# Substitutions in a nanobody against a cyanovirin-N domain protein

The target is a cyanovirin-N domain-containing protein from unclassified Rotaria, possibly one domain of it.

Target sequence: MSGFDRSSRDISLNGTILRATCKQADGTTDSHATLDLNSCIANINGKLVPRSGGNFAASCSQIRLHGTILSCMANGIDGNEVPAQINLSNFIANTDGELVPSE

Starting nanobody, numbered sequentially rather than by an antibody scheme: QVQLQESGGGLVQPGGSLRLSCAASGDISRIFSVGWYRQSPGKQRELVATILSDGETYHVYSVKGRFTISRENAKNAWYLQMNSLKPEDTGVYYCHAISFRLRDSWGQGTQVTVSS

Folding the sequences together gives this model.
């Protein structure tokens, strides 16, 4: 279900919006897909976790994409910023040309 | 600030190997990730591989199994081992560092040419 990068290219981040050119199930048709990562990632005490409606960016800064790995400075348990990361390939799939997260 | 210097590029035959090096100086304790990018003539700079401060790596699928990014903590250096090189791998390879609360840093680039 995950591993969207196996069948996608032009992977980028604009703010919190993940973009990719995803192959549809037919293997030849491309879709220009987007996914707002606030809809599927939370910051829990300085750790990024997959979570529907998690709105991670409200408590993170310096949000960057490194291939499929998302990083930020996340507010931790005491309000201090800590480095945090999550590999999007572990929970986001290309399902027939759409970027689809799981928990 | 972080300064980066690449080395190890050159001319190599198809099927050959090269090892690129990226040496960092300055505020290196702030480096969160180092990546290798490449730029072929007429194309945009594209990611090849990245390694994060905890050792997690990512390689784009076109180089997976052939290229390996690594870090040598004692030398503040990062490497890209490139095996089974193809003409399509030709380009200028750049080291890129992302550092917390600092601007991103790029090296000047090192040329890799894969040709018979």
């Amino acid at each position: 279900m995950s591993g969207f990068d196996r069948s996608s290219r032009d992977i980028s981040l604009n703010g919190t919006i993940l973009r990719a050119t995803c192959k549809q199930a037919d293997g030849t048709t491309d879709s220009h897909a987007t996914l707002d990562l606030n809809s599927c990632i939370a910051n829990i005490n300085g750790k990024l976790v997959p979570r529907s409606g998690g709105n991670f960016a409200a408590s993170c800064s310096q949000i960057r994409l490194h291939g499929t790995i998302l990083s930020c400075m996340a507010n931790g348990i005491d309000g201090n910023e800590v480095p945090a990361q999550i590999n999007l390939s572990n929970f986001i799939a290309n399902t027939d040309g759409e970027l689809v997260p799981s928990e | 600030q972080v300064q980066l210097q690449e080395s190890g590029g050159g001319l190599v035959q198809p099927g050959g190997s090269l090892r690129l090096s990226c040496a960092a100086s300055g505020d290196i304790s702030r480096i969160f990730s180092v990546g290798w990018y490449r730029q072929s003539p007429g194309k945009q700079r594209e990611l090849v591989a990245t390694i994060l401060s905890d050792g997690e790596t990512y390689h784009v699928y076109s180089v997976k199994g052939r290229f390996t990014i690594s870090r040598e903590n004692a030398k503040n250096a990062w490497y890209l081992q490139m095996n089974s090189l193809k003409p399509e791998d030709t380009g200028v390879y750049y080291c890129h560092a992302i550092s917390f609360r600092l601007r991103d840093s790029w090296g000047q680039g090192t040329q890799v040419t894969v040709s018979s």

Nothing was measured: all structures and effects on binding were computed.

## Tyrosine in place of Leu52

The binder's Leu52, in CDR2, rested against the target's Ile69 and Gln85. The tyrosine mutant was dropped, predicted to bind far worse than the starting design. It had no reliable pose, perhaps because a rigid ring could not fit where leucine had.

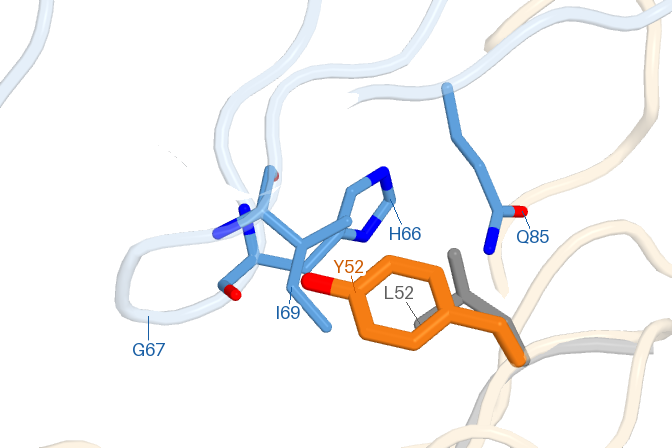
Tyrosine (orange) in place of Leu52 (gray), overlaid on the earlier pose, with target residues His66, Gly67, Ile69 and Gln85 in blue. Here and below, any dashes link polar atoms that lie close in one sampled model; the discussion ignores those that don't recur across predictions.

## Tyrosine in place of Phe32

Phe32 of CDR1 lay against the target's His66, Ser71 and Pro83. With tyrosine there, the binder was expected to lose much of its affinity. The complex could not be modelled confidently; the added hydroxyl may have lacked room or a partner.

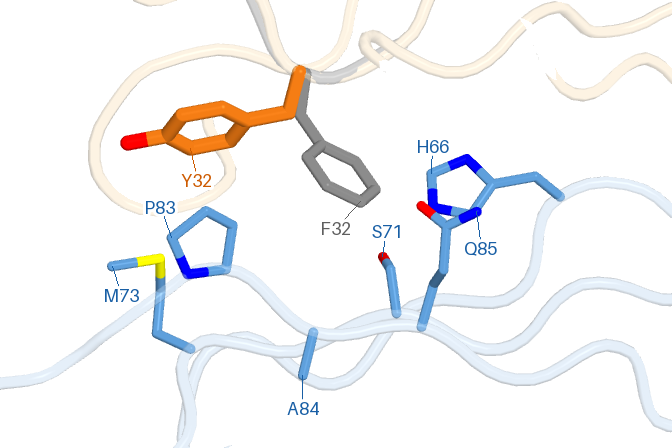
Tyrosine in place of Phe32, overlaid on the earlier pose near target His66, Ser71 and Pro83.

## Threonine in place of Asp54

Asp54 of CDR2 hydrogen-bonded to the target's Gln85. The threonine mutant was a comparable predicted hit to the incumbent, the best design so far, which stayed. Threonine kept the bond and also leaned on Gln85, suggesting that the negative charge was dispensable.

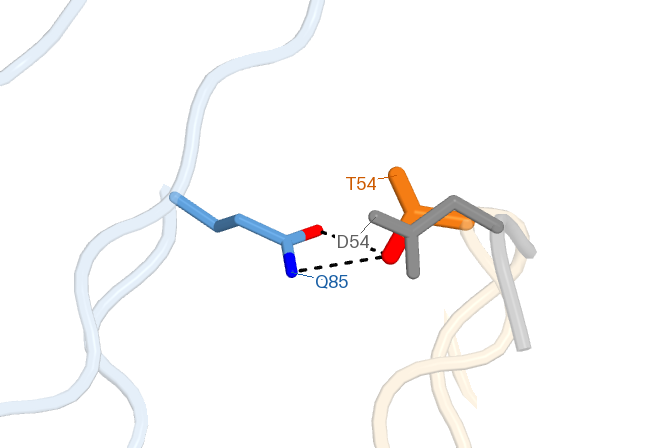
Threonine in place of Asp54, with target Gln85.

## Lysine in place of Tyr58

Tyr58 of CDR2 sat on the target's Gly67 and Thr68, in a loop. Judged against the incumbent, the lysine mutant's predicted hold was far firmer, and it became the new incumbent.

Lys58 formed a salt bridge with the target's Asp5 and lay against Ile69, and the pose shifted. The binder's Phe32 left His66 and Ser71 and gained Ala84, its Ser33 switched its hydrogen bond from His66 to Gln85, and its Ser53 backbone also bonded to Gln85. Lysine probably suited this spot by pairing a greasy stem with a charged tip.

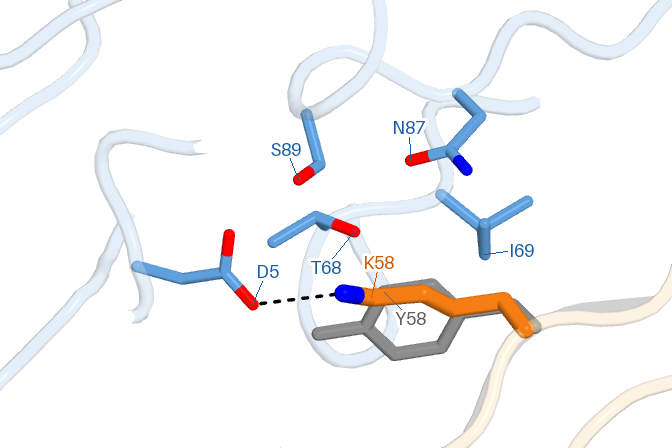
Lysine in place of Tyr58, with the old binder overlaid on the new pose near target Asp5, Thr68 and Ile69.

## Arginine in place of both Ser33 and Lys58

Ser33 of CDR1 bonded to the target's Gln85, while Lys58 engaged Asp5 and Ile69. In silico, the two arginines lowered affinity sharply, leaving no dependable pose. Arginine kept the charge at 58 but added considerable bulk at 33; either substitution could have been responsible.

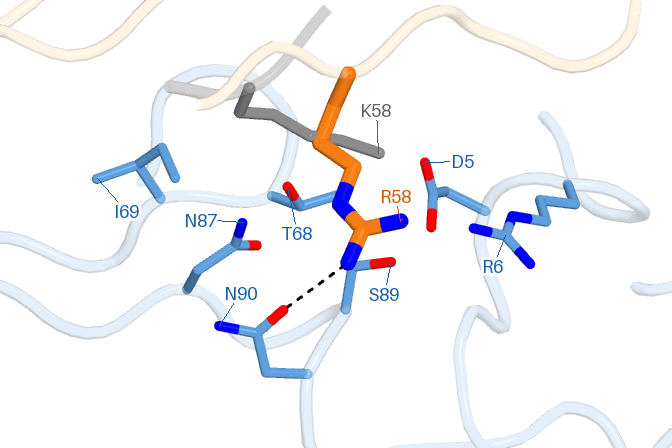
Arginine in place of Lys58, with target Asp5, Ile69 and Ser89.

## Isoleucine in place of Arg101

In the incumbent, Arg101 of CDR3 only grazed the target's Gln62, Met73 and Glu81. The isoleucine mutant was discarded as a much poorer predicted binder. Its placement was uncertain, and such faint contacts did not explain so large a loss.

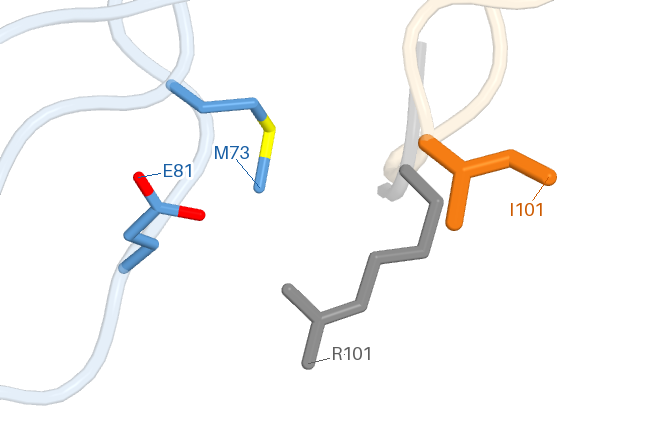
Isoleucine in place of Arg101, with target Met73 and Glu81.

## Proline in place of Leu52

The binder's Leu52 now rested on the target's Ile69 alone. Proline was predicted to cost a great deal of affinity. No convincing pose emerged, possibly because proline has less reach and constrains the backbone.

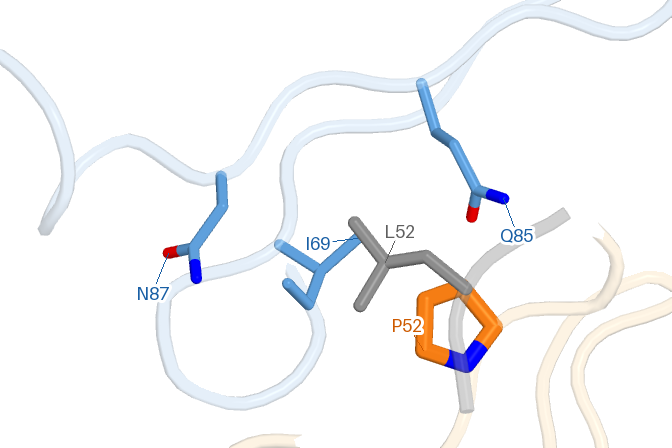
Proline in place of Leu52, with target Ile69, Gln85 and Asn87.

## Tryptophan in place of Leu52

This substitution enlarged the same binder side chain that touched the target's Ile69. The mutant was a far weaker predicted hit than the incumbent, without a trustworthy pose. Taken with tyrosine and proline, it suggested that leucine's shape mattered more than hydrophobicity alone.

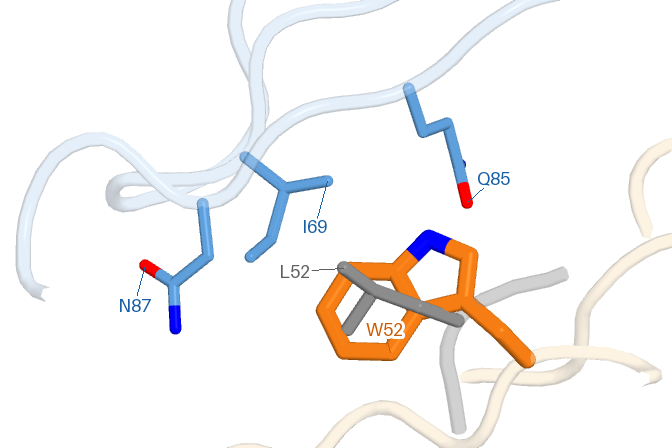
Tryptophan in place of Leu52, overlaid on the earlier pose near target Ile69, Gln85 and Asn87.

## Lysine in place of Arg101, phenylalanine in place of Asp104

In CDR3, Arg101 brushed the target's Gln62, Met73 and Glu81, and Asp104 formed a salt bridge with Arg64. The double mutant's modelled hold was far looser than the incumbent's, and its pose unresolved. Phenylalanine could not replace the salt bridge, though the lysine may also have contributed.

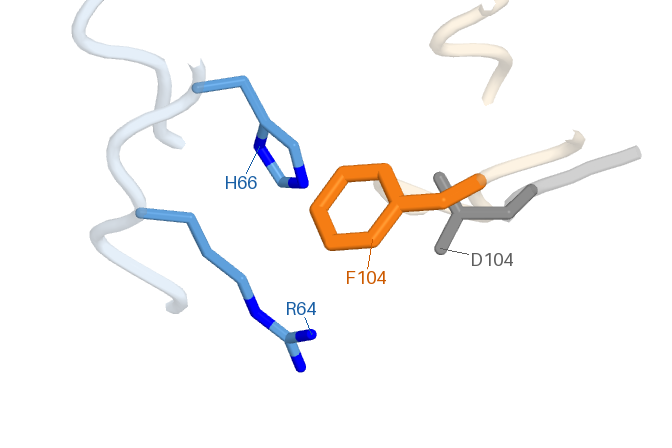
Phenylalanine in place of Asp104, with target Arg64 and His66.

## Glutamate in place of Asp104

This substitution lengthened the binder's acidic partner for the target's Arg64 by one carbon. In silico, it raised affinity, and the mutant became the incumbent. Glu104 kept the salt bridge and added a hydrogen bond to the target's His66. The extra reach apparently let one side chain serve both residues.

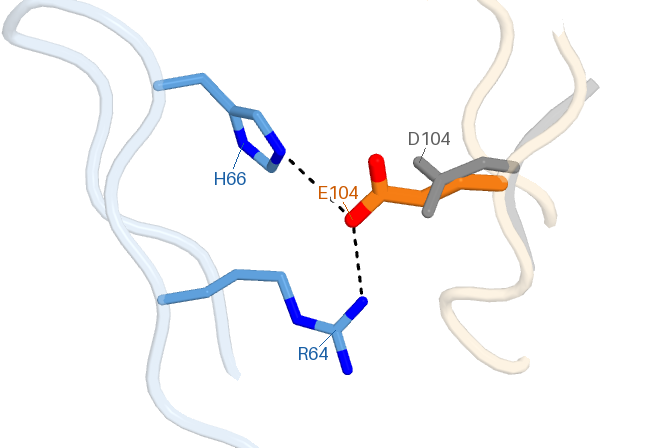
Glutamate in place of Asp104, with target Arg64 and His66.

## Aspartate in place of Ser33

The binder's Ser33 hydrogen-bonded to the target's Gln85. The aspartate mutant was set aside, predicted to bind much worse. It found no reliable pose; a larger, charged group may have been a poor substitute for a small hydroxyl.

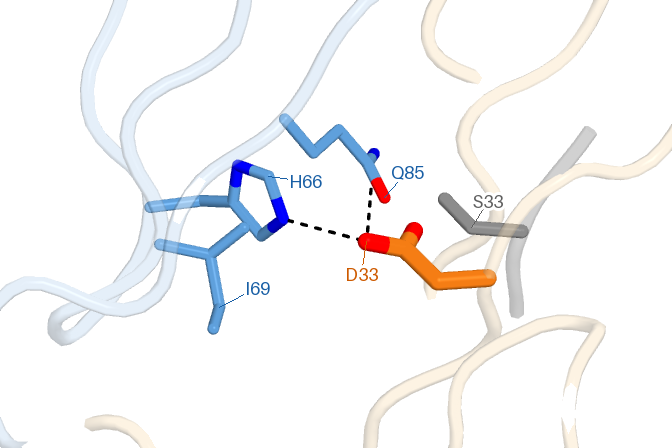
Aspartate in place of Ser33, with target His66, Ile69 and Gln85.

## Asparagine in place of Ser33, tryptophan in place of Leu102

Ser33 bonded to the target's Gln85. Leu102 of CDR3 nestled against Arg64, Cys72 and Met73, and its backbone bonded to Arg64. The mutant was expected to lose affinity heavily, and could not be placed with confidence. Both side chains had grown, so crowding at either was plausible.

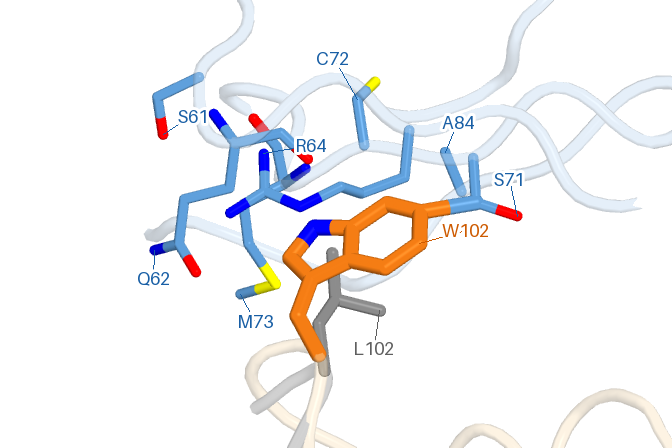
Tryptophan in place of Leu102, with target Arg64, Ser71, Cys72 and Met73.

## Isoleucine in place of Val34, arginine in place of Phe100

Val34 of CDR1 had no steady target contact, while Phe100 of CDR3 lay on the target's Pro83. The mutant was a stronger predicted hit and took over as incumbent.

Ile34 likewise made no steady contact, and Arg100 still lay on Pro83. Elsewhere, the binder's Leu47 met Gly67, its Ile98 and Glu104 settled against His66, and its Leu102 stopped packing against Arg64. The gain may have come from this subtle resettling, but neither substitution could be credited alone.

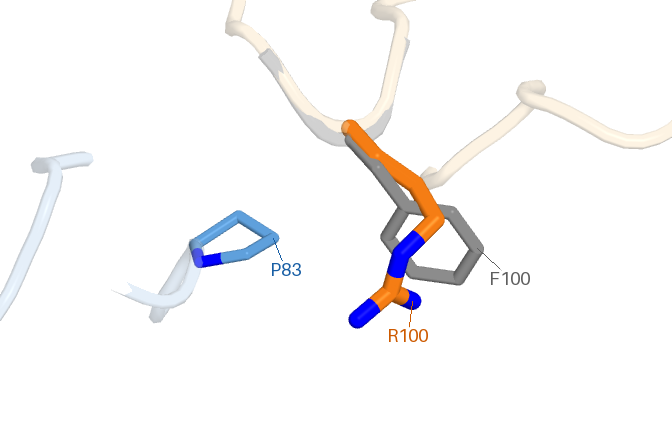
Arginine in place of Phe100, with target Pro83.

## Histidine in place of Glu56

By now, Glu56 of CDR2 hydrogen-bonded to the target's Asn87 and Asn90. Against the incumbent, the histidine mutant's computed grip was far looser. No credible pose was found; a ring probably could not mimic a flexible carboxylate accepting bonds from both amides.

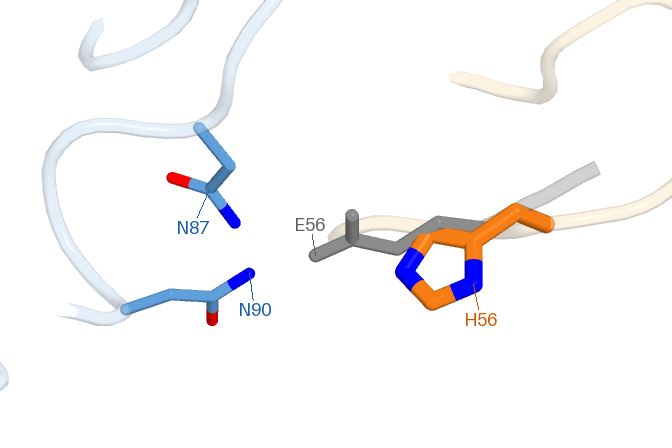
Histidine in place of Glu56, overlaid on the earlier pose near target Asn87 and Asn90.

## Tyrosine in place of Arg101

The binder's Arg101 still only skimmed the target's Gln62, Met73 and Glu81. In silico, tyrosine lowered affinity steeply and left the pose uncertain. The contacts again offered no explanation, though arginine might have supported the loop's shape or been drawn toward Glu81.

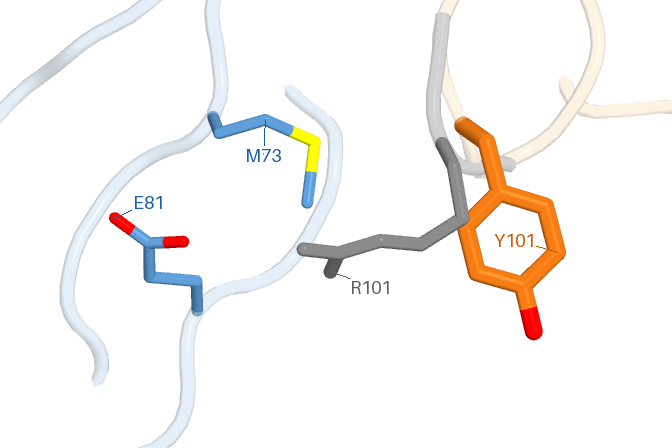
Tyrosine in place of Arg101, with target Met73 and Glu81.

## Aspartate in place of Lys58, phenylalanine in place of Arg100

The binder's Lys58 paired with the target's Asp5, touched Ile69 and now also bonded to Ser89; its Arg100 lay on Pro83. The mutant was rejected, predicted to bind far worse.

The pose shifted, with Asp58 bonding to Asn87 and Asn90 and Phe100 remaining on Pro83. The binder's Tyr37 reached His66 and its Leu47 moved from Gly67 to Ile69, but Leu52 lost Ile69 and Ser53 lost Gln85. Reversing the charge that faced Asp5 was a likely cause, although it was not tested alone.

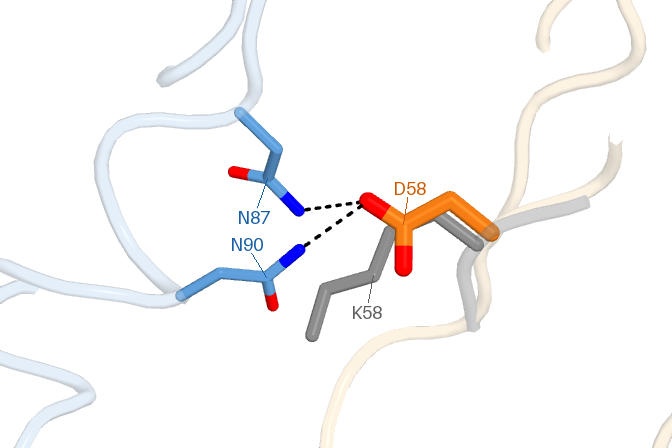
Aspartate in place of Lys58, with the old binder overlaid on the new pose near target Asn87 and Asn90.

## Aspartate in place of Ser53

Ser53 of CDR2 bonded through its backbone to the target's Gln85. Aspartate was predicted to bring a large loss of affinity. Asp53 hardly reached Gln85, and the binder's Ser33 lost its bond there too. Even a backbone contact can depend on the side chain, which here may have nudged the loops away.

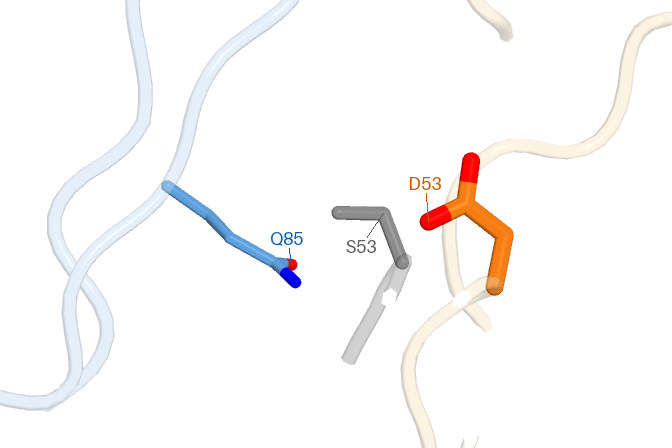
Aspartate in place of Ser53, with target Gln85.

## Phenylalanine in place of Arg100, aspartate in place of Glu104

These substitutions restored two starting residues: the binder's Arg100 had touched the target's Pro83, and its Glu104 had engaged Arg64 and His66. The mutant was a much weaker predicted hit, with no dependable pose.

Shortening the acid may have cost the bond to His66. Yet only Ile34 distinguished this mutant from the earlier lysine incumbent, hinting that isoleucine was no help without the other substitutions.

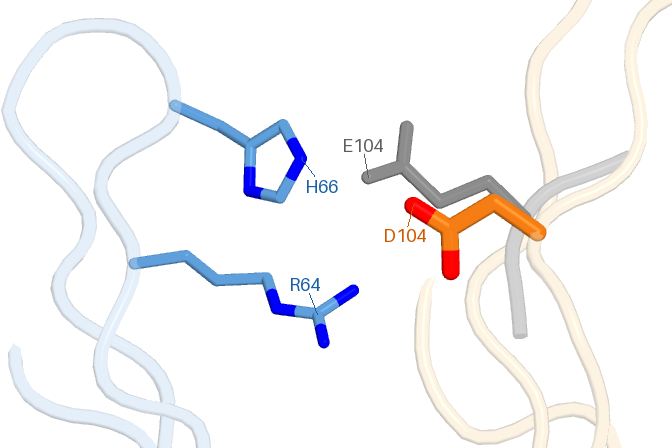
Aspartate in place of Glu104, overlaid on the earlier pose near target Arg64 and His66.

## Alanine in place of Ser33

This substitution removed the hydroxyl from the binder's Ser33, which bonded to the target's Gln85. The mutant's predicted hold was far looser than the incumbent's, and its pose unreliable. Since larger residues had also fared badly, the position seemed to need both small size and a hydroxyl.

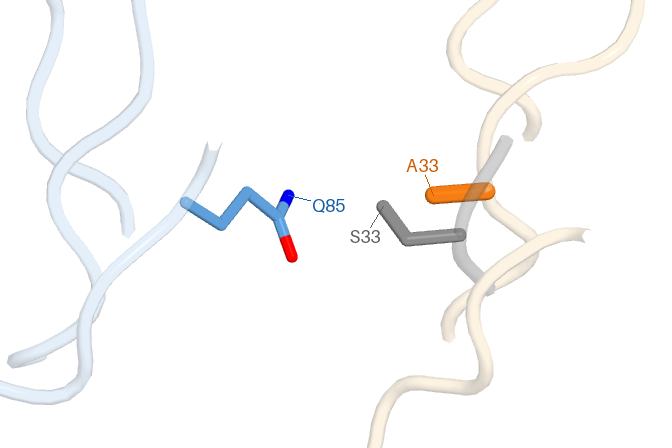
Alanine in place of Ser33, with target Gln85.

## What the predictions favor

The best design carried Ile34, Lys58, Arg100 and Glu104. Its interface was modelled confidently, and it was predicted to bind far better than the start.

Final sequence: QVQLQESGGGLVQPGGSLRLSCAASGDISRIFSIGWYRQSPGKQRELVATILSDGETKHVYSVKGRFTISRENAKNAWYLQMNSLKPEDTGVYYCHAISRRLRESWGQGTQVTVSS

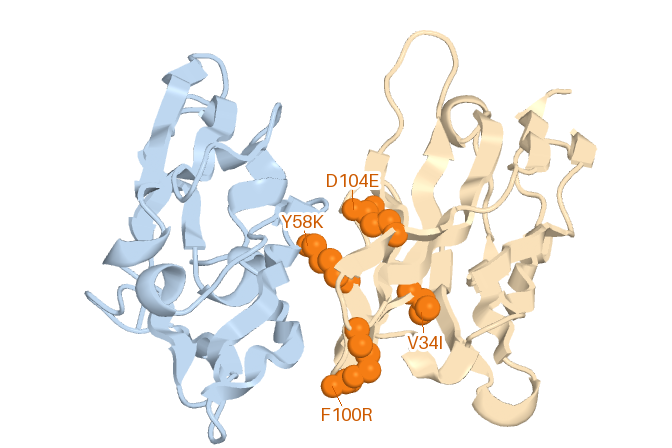
The final complex, with the target pale blue, the binder pale orange and the substituted side chains as orange spheres.

The predictions favored long, charged binder side chains at two sites: lysine at 58, reaching the target's Asp5, Ile69 and Ser89, and glutamate at 104, spanning Arg64 and His66. They also favored serines at 33 and 53 for the target's Gln85, and glutamate at 56 for Asn87 and Asn90.

Nonpolar contact came from the binder's Leu52 on Ile69, Phe32 on Pro83 through Gln85, Ile98 on His66 and Leu102 on Ser71 through Met73. Framework residues Leu47 and Tyr61 met Gly67 and the Asp5–Arg6 pair, respectively. Arg100, on Pro83, was favored together with Ile34, while position 54 accepted either aspartate or threonine.

The predictions argued against rings at 52 or 56, a hydroxyl on Phe32, and acids at 33, 53 or, less certainly, 58. They also argued for keeping Arg101, since every mutant lacking it fared much worse despite how little it touched the target.